# Substitutions in a minibinder against a pyridoxamine 5'-phosphate oxidase family protein

The target was a pyridoxamine 5'-phosphate oxidase family protein from a Nitrososphaeria archaeon.

Target sequence: MHDFRDYEIDFMNKARVMRFASITMDNYPHVVPLCHIYYDGCIYAVTDYGTKKLENIKYSNRVAVIIDEYGEPWGKNKGIMIQGRAEILEGGEEYRRVAELLTEKFPYYKKKPYGPIVEGDAPIIKIIPEKAVSWGLKPRRKR

Starting binder sequence: MTEEERKEELIRLIREDIEEAERALEQARKDGAAGSYSARNLARQADYAKRFLADNPDASEEELAELYDDINTAVFLHHSQRS

In silico complex, binder last:
Amino acid sequence: MHDFRDYEIDFMNKARVMRFASITMDNYPHVVPLCHIYYDGCIYAVTDYGTKKLENIKYSNRVAVIIDEYGEPWGKNKGIMIQGRAEILEGGEEYRRVAELLTEKFPYYKKKPYGPIVEGDAPIIKIIPEKAVSWGLKPRRKR
Amino acid sequence: MTEEERKEELIRLIREDIEEAERALEQARKDGAAGSYSARNLARQADYAKRFLADNPDASEEELAELYDDINTAVFLHHSQRS
């Protein structure tokens, strides 16, 4: 498991969307956006059953993530790239705790008519980081 | 922009997202995924947005902005979750 710096955790907590990469059965890259949280060394996102990304994870649990911000001026570009392994959470105490945290970060899940994240209804992807590289995230010294 | 112009723009954006939601739900039905977590949530949000606009012709700019945020989020989450 990778150890993140506090400023990397802060960036991941503030950012709302990661780009999640997985490997297809034919060994092609598959990349999609997912709304993520960081919790206790891992990254999580709720998704849907019967999807390509879940089939990919069952085939190969090797995954990658990028979270970044682009803007002007170009010297402000920043991000983090993570490589790790994915697991699928379908229920239990960890599922319920993560569902609560996802709902706290994304209050939409508790706002009617949208439905909550519930065991048996929606899977959660858990990403266990193994390696990371970040850029532009270190706090600047005061003038 | 005036308040009326901002409200008109929000209504237009909401209707565009409702149309996108309806297209996405038709595709989910064709894919056998109408019962999925994401499709059910998108259907509920789209129905709510349509009823809100019909029932609240005098909605405030704040109410319309919130409605837009909700339907636009639902459309994004559906495409993200179904990918």

All structures and binding outcomes reported here came from computation rather than experiment.

## 1. Y37F

In binder helix 2, Y37 hydrogen-bonded to the target's G115 backbone and lay against P116, D121 and A122. For target binding, Y37F was predicted to make the binder superior to the starting design. F37 kept target A122 and met Y109 and I117, suggesting that losing the hydroxyl let the ring settle into a more hydrophobic position. This variant became the reference, the best design so far and the basis for further substitutions.

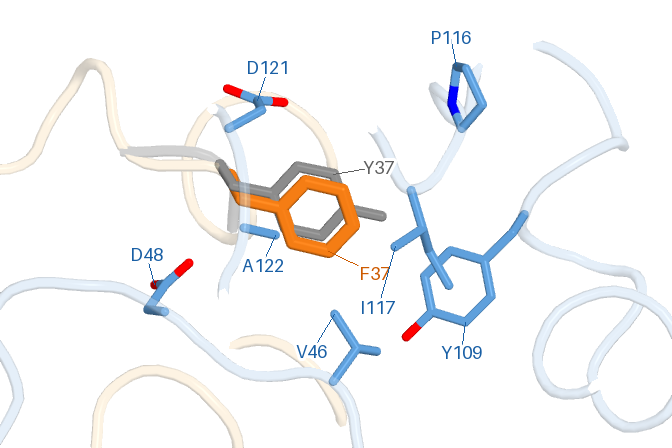
Y37F near target Y109, I117 and A122, with the old side chain gray, the new one orange and target residues blue. Dashes in these pictures mark polar contacts in a single prediction; some don't hold up in repeat predictions, and the text doesn't count them.

## 2. R44Q, A74S and R82K

Binder R44 touched target P113. In helix 3, binder A74 touched target Y114, while binder R82 formed a salt bridge with target D48 and hydrogen bonds to the Y49 and G50 backbones. The modelled effect of R44Q, A74S and R82K was a far looser hold. No reliable bound structure emerged, and no single substitution could be blamed.

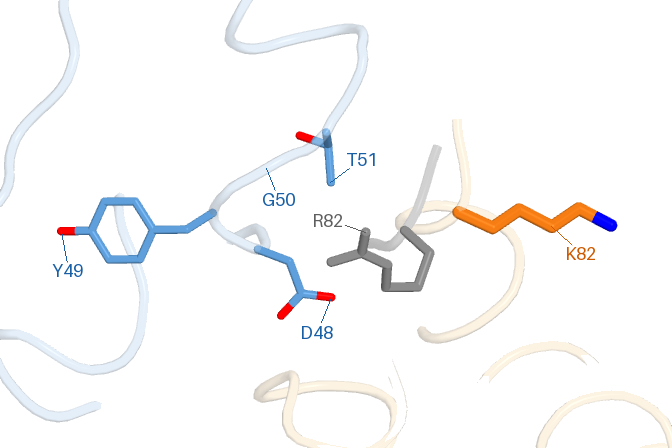
R82K near target D48, Y49 and G50.

## 3. D70N

D70, in binder helix 3, formed a salt bridge with target K111. With D70N introduced, binding was expected to stay about the same. The neutral amide found no lasting partner, implying that the salt bridge contributed little. The reference was retained.

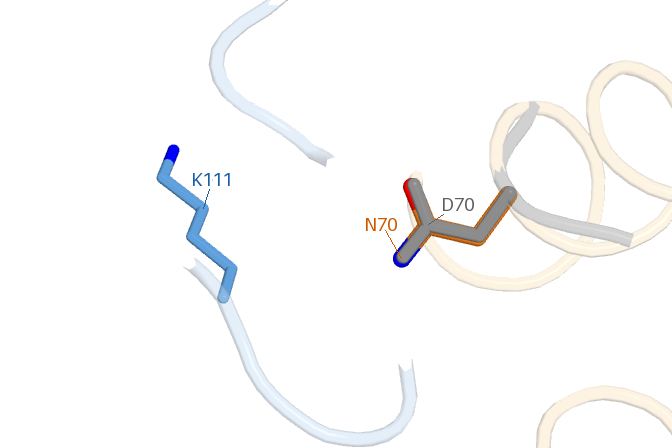
D70N beside target K111.

## 4. Q45F

Q45, in binder helix 2, rested against target P113. Introducing Q45F lowered the predicted affinity. F45 touched both P113 and Y114 of the target, so lost contacts did not explain the decline; the rigid ring may have crowded this loop.

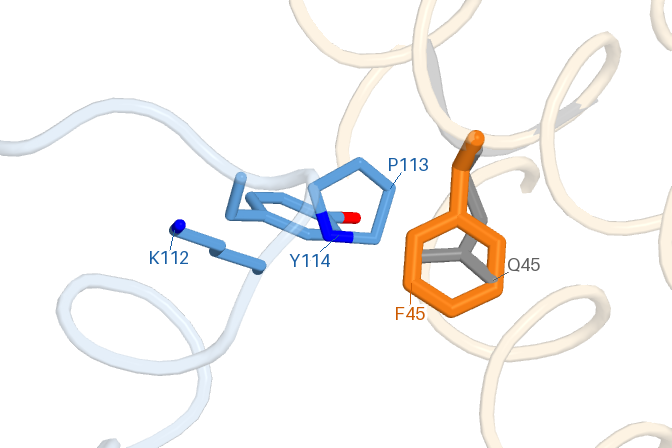
Q45F beside target P113 and Y114.

## 5. N41W

N41, in binder helix 2, contacted target Y114 and hydrogen-bonded to the G115 backbone. Relative to the reference, N41W probably bound far worse. The complex could not be modelled reliably. The indole was plausibly too large for the site and unable to reproduce the amide's hydrogen bond.

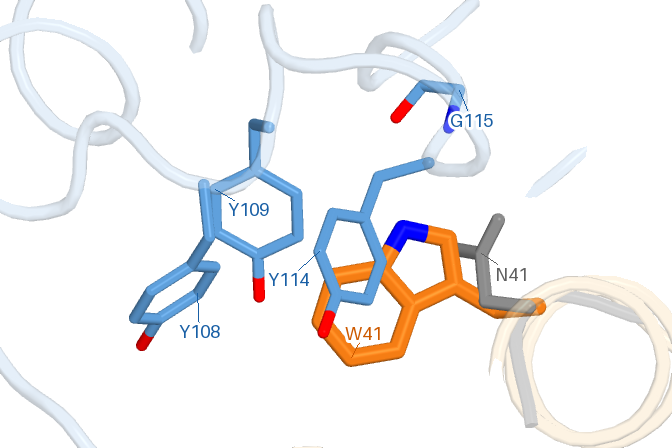
N41W near target Y114 and G115.

## 6. F37L

Binder F37 sat against target Y109, I117 and A122, with its backbone hydrogen-bonded to target D48. In binding terms, F37L presumably made the design far inferior to the reference. L37 kept I117 and A122 but lost the other two partners. Hydrophobicity alone seemed insufficient without the reach of an aromatic ring.

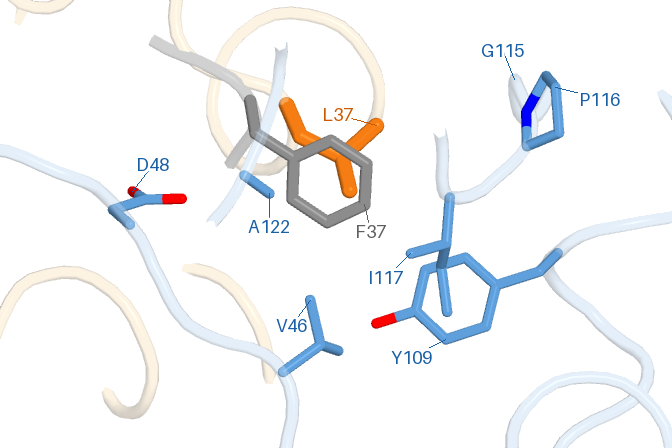
F37L among target Y109, I117 and A122.

## 7. R44L, L77Q and Q81F

Binder R44 touched target P113, and L77 in binder helix 3 touched target Y108 and Y114. Binder Q81 hydrogen-bonded to target Y109 and, through its own backbone, to T47 and K53. Together, R44L, L77Q and Q81F loosened the computed hold.

L44 still met target P113, Q77 hydrogen-bonded to all three tyrosines, and F81 contacted target L34, V46, T47 and D48 but lost the backbone bond to T47. Burying a polar amide or accommodating the ring may have been costly, although neither was tested alone.

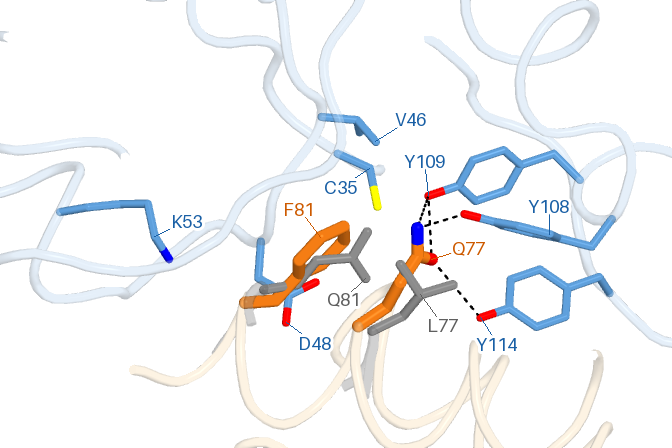
Q81F and L77Q near target V46, Y108, Y109 and Y114.

## 8. S80R

S80, in binder helix 3, hydrogen-bonded to the target's P33 backbone and, through its own backbone, to K53. With S80R, binding was predicted to weaken sharply. R80 still touched target P33 but made neither bond, and binder Q81 lost its bonds to target T47 and Y109. The long side chain likely disturbed the seating of the helix end.

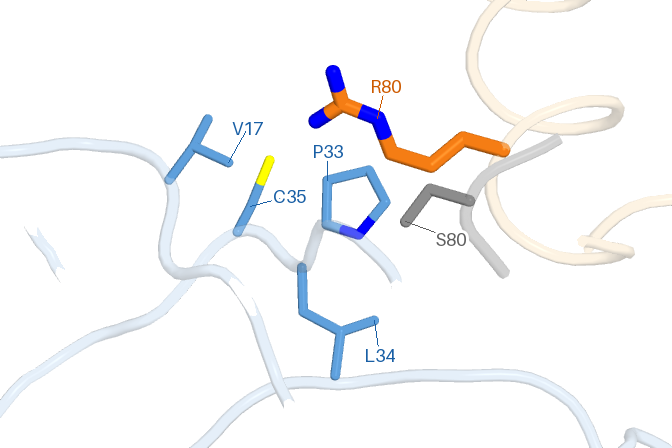
S80R near target V17, P33 and C35.

## 9. D70W

Binder D70 paired with target K111. Introducing D70W left the modelled affinity about level, and the reference stood. W70 lay against target Y108 and K111, while binder E66 also lost its salt bridge to that lysine. Charge pairing there again appeared dispensable.

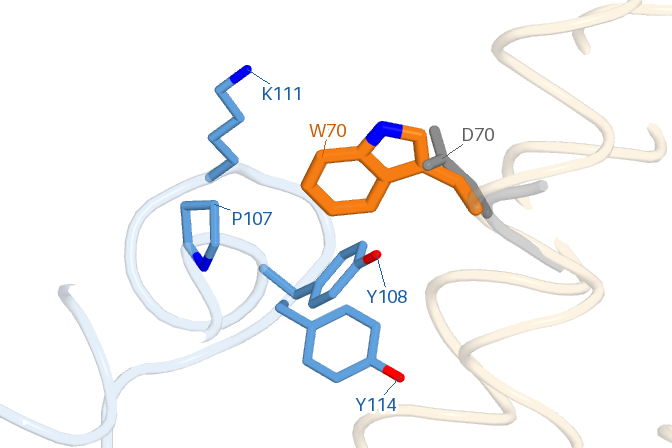
D70W beside target Y108 and K111.

## 10. N41Q

N41Q lengthened the binder amide that engaged target Y114 and the G115 backbone. Compared with the reference, this variant was predicted to bind worse. Q41 preserved both interactions and added packing against target G115, so the contacts left the loss unexplained.

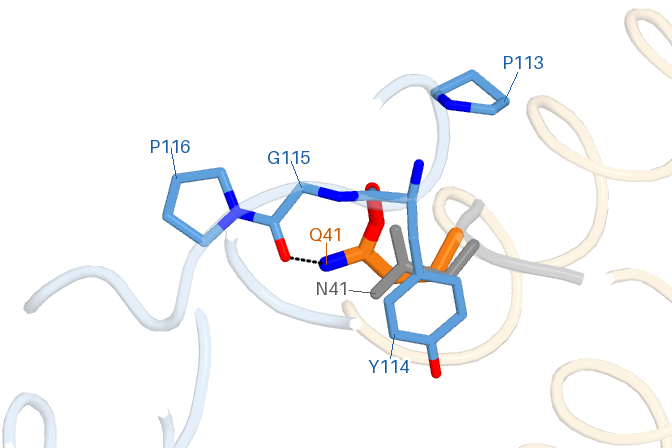
N41Q beside target Y114 and G115.

## 11. Q81M

Binder Q81 rested on target T47 and hydrogen-bonded to Y109. In predicted binding, Q81M made the design superior, and it became the new reference. M81 kept the backbone bonds to target T47 and K53 and fitted against V46, T47, D48 and Y109. A flexible, nonpolar chain apparently suited this pocket better than an amide did.

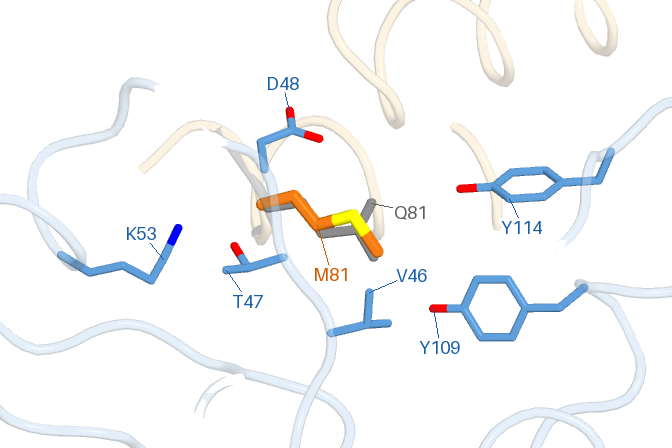
Q81M among target V46, T47, D48 and Y109.

## 12. R44L, D70N and L77Q

Binder R44 contacted target P113, binder D70 paired with target K111, and binder L77 touched target Y108 and Y114. The expected effect of R44L, D70N and L77Q was a looser hold. L44 stayed on target P113, N70 only grazed target Y114, and Q77 hydrogen-bonded to target Y108 and Y109. As in trial 7, new hydrogen bonds brought no net benefit, perhaps because the amide had to shed water, but R44L was present both times.

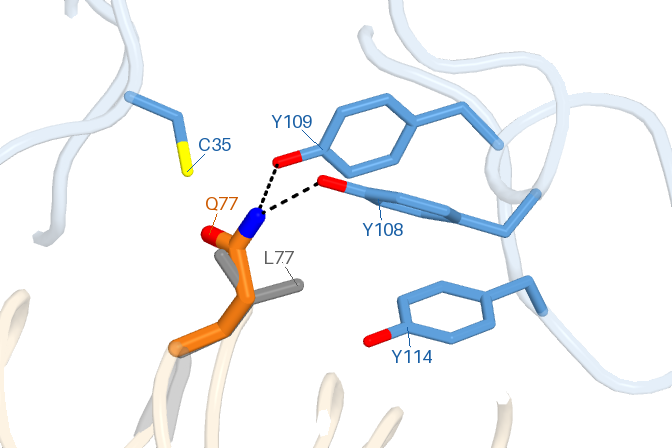
L77Q near target Y108, Y109 and Y114.

## 13. R44M, L77M and R82F

R44M, L77M and R82F replaced binder residues that engaged, respectively, target P113, the Y108/Y114 pair and the D48–G50 segment. With all three introduced, computed binding weakened greatly. M44 touched target P113 and Y114, M77 shifted to target C35 and Y109, and F82 made no persistent contact. Losing the arginine's salt bridge and hydrogen bonds was a plausible cause, though not an isolated one.

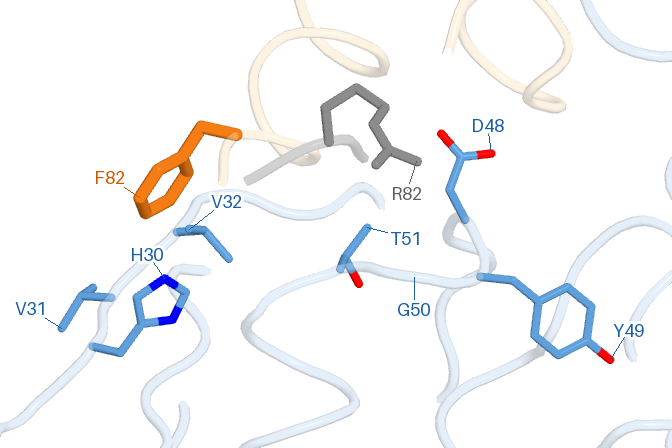
R82F near target D48, Y49 and G50.

## 14. L77M

Binder L77 spanned target Y108 and Y114. Introducing L77M alone reduced the predicted affinity. M77 kept target Y108 but exchanged Y114 for C35 and F106, suggesting that branched leucine fitted the tyrosines better. The decline was smaller than in trial 13, implying that at least one other substitution there added harm.

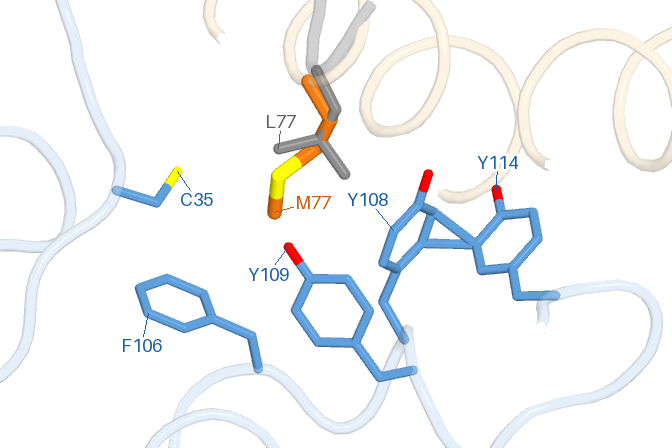
L77M among target C35, F106, Y108 and Y114.

## 15. F76E

F76, in binder helix 3, covered target P33 and C35. Relative to the reference, F76E probably bound about equally, and it was not adopted. E76 had no stable target contact, so the ring's packing seemed peripheral.

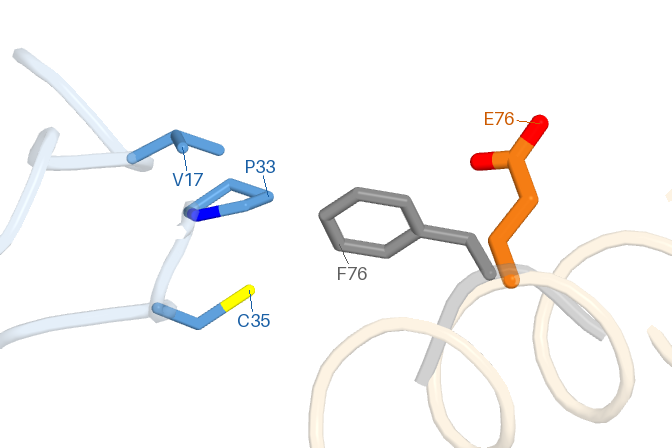
F76E near target V17, P33 and C35.

## 16. Q45G

Q45G removed a binder side chain that leaned on target P113. For target binding, it presumably left the design on par with the reference, which was retained. G45 only brushed target P113 and Y114, suggesting that the glutamine added little.

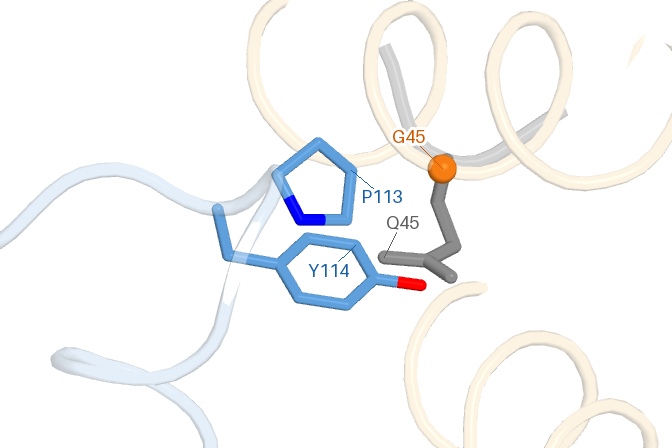
Q45G beside target P113 and Y114.

## 17. N41Q, Q45G and D70N

Binder N41 engaged target Y114 and G115, binder Q45 touched target P113, and binder D70 paired with target K111. The predicted effect of N41Q, Q45G and D70N was a tighter hold, and all three were kept.

Q41 maintained the bond to the target's G115 backbone, and G45 made only glancing contact. N70 now hydrogen-bonded to the target's K112 backbone and to Y114, against which it also packed. None had helped alone, although N41Q and D70N were tested singly before Q81M was adopted. Removing the side chain at binder position 45 may have let the target loop settle against both amides.

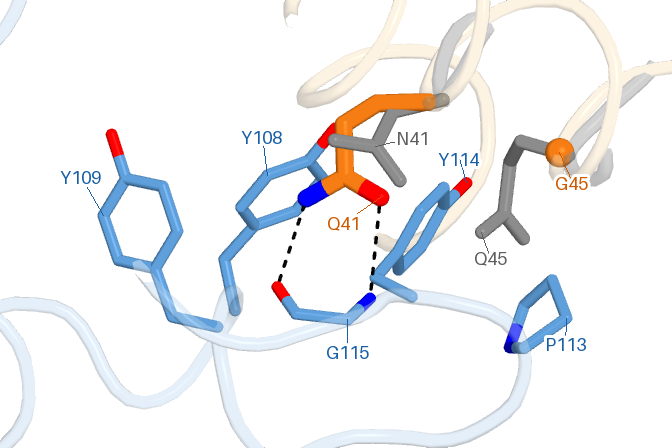
N41Q and Q45G near target P113, Y114 and G115.

## Final design and target preferences

The best design came from trial 17. It carried Y37F, N41Q, Q45G, D70N and Q81M and was predicted to bind far better than the start, with a confidently modelled interface.

Final binder sequence: MTEEERKEELIRLIREDIEEAERALEQARKDGAAGSFSARQLARGADYAKRFLADNPDASEEELAELYDNINTAVFLHHSMRS

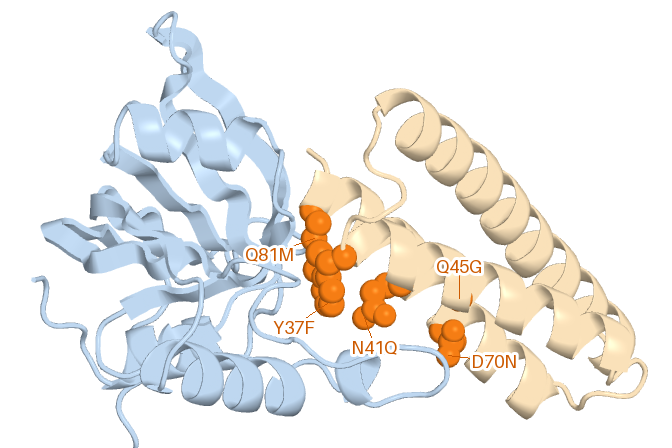
The final complex, with the target pale blue, the binder pale orange and side chains that differ from the start as orange spheres.

The predictions favored three nonpolar binder anchors: phenylalanine at 37 against target Y109, I117 and A122; leucine at 77 against target Y108; and methionine at 81 between target V46–D48 and Y109. They also favored a small serine at binder position 80, bonded to the target's P33 backbone, and, less certainly, arginine at 82 opposite target D48. Along the target's K112–G115 loop, binder Q41, G45 and N70 helped only when introduced together. The binder's ring at 76 and its salt bridges to target K111 appeared expendable.

The predictions argued against bulky replacements at binder positions 41, 45 and 80, leucine at 37 and methionine at 77. On evidence from combined substitutions only, they also disfavored glutamine at 77 and replacing the arginine at 82.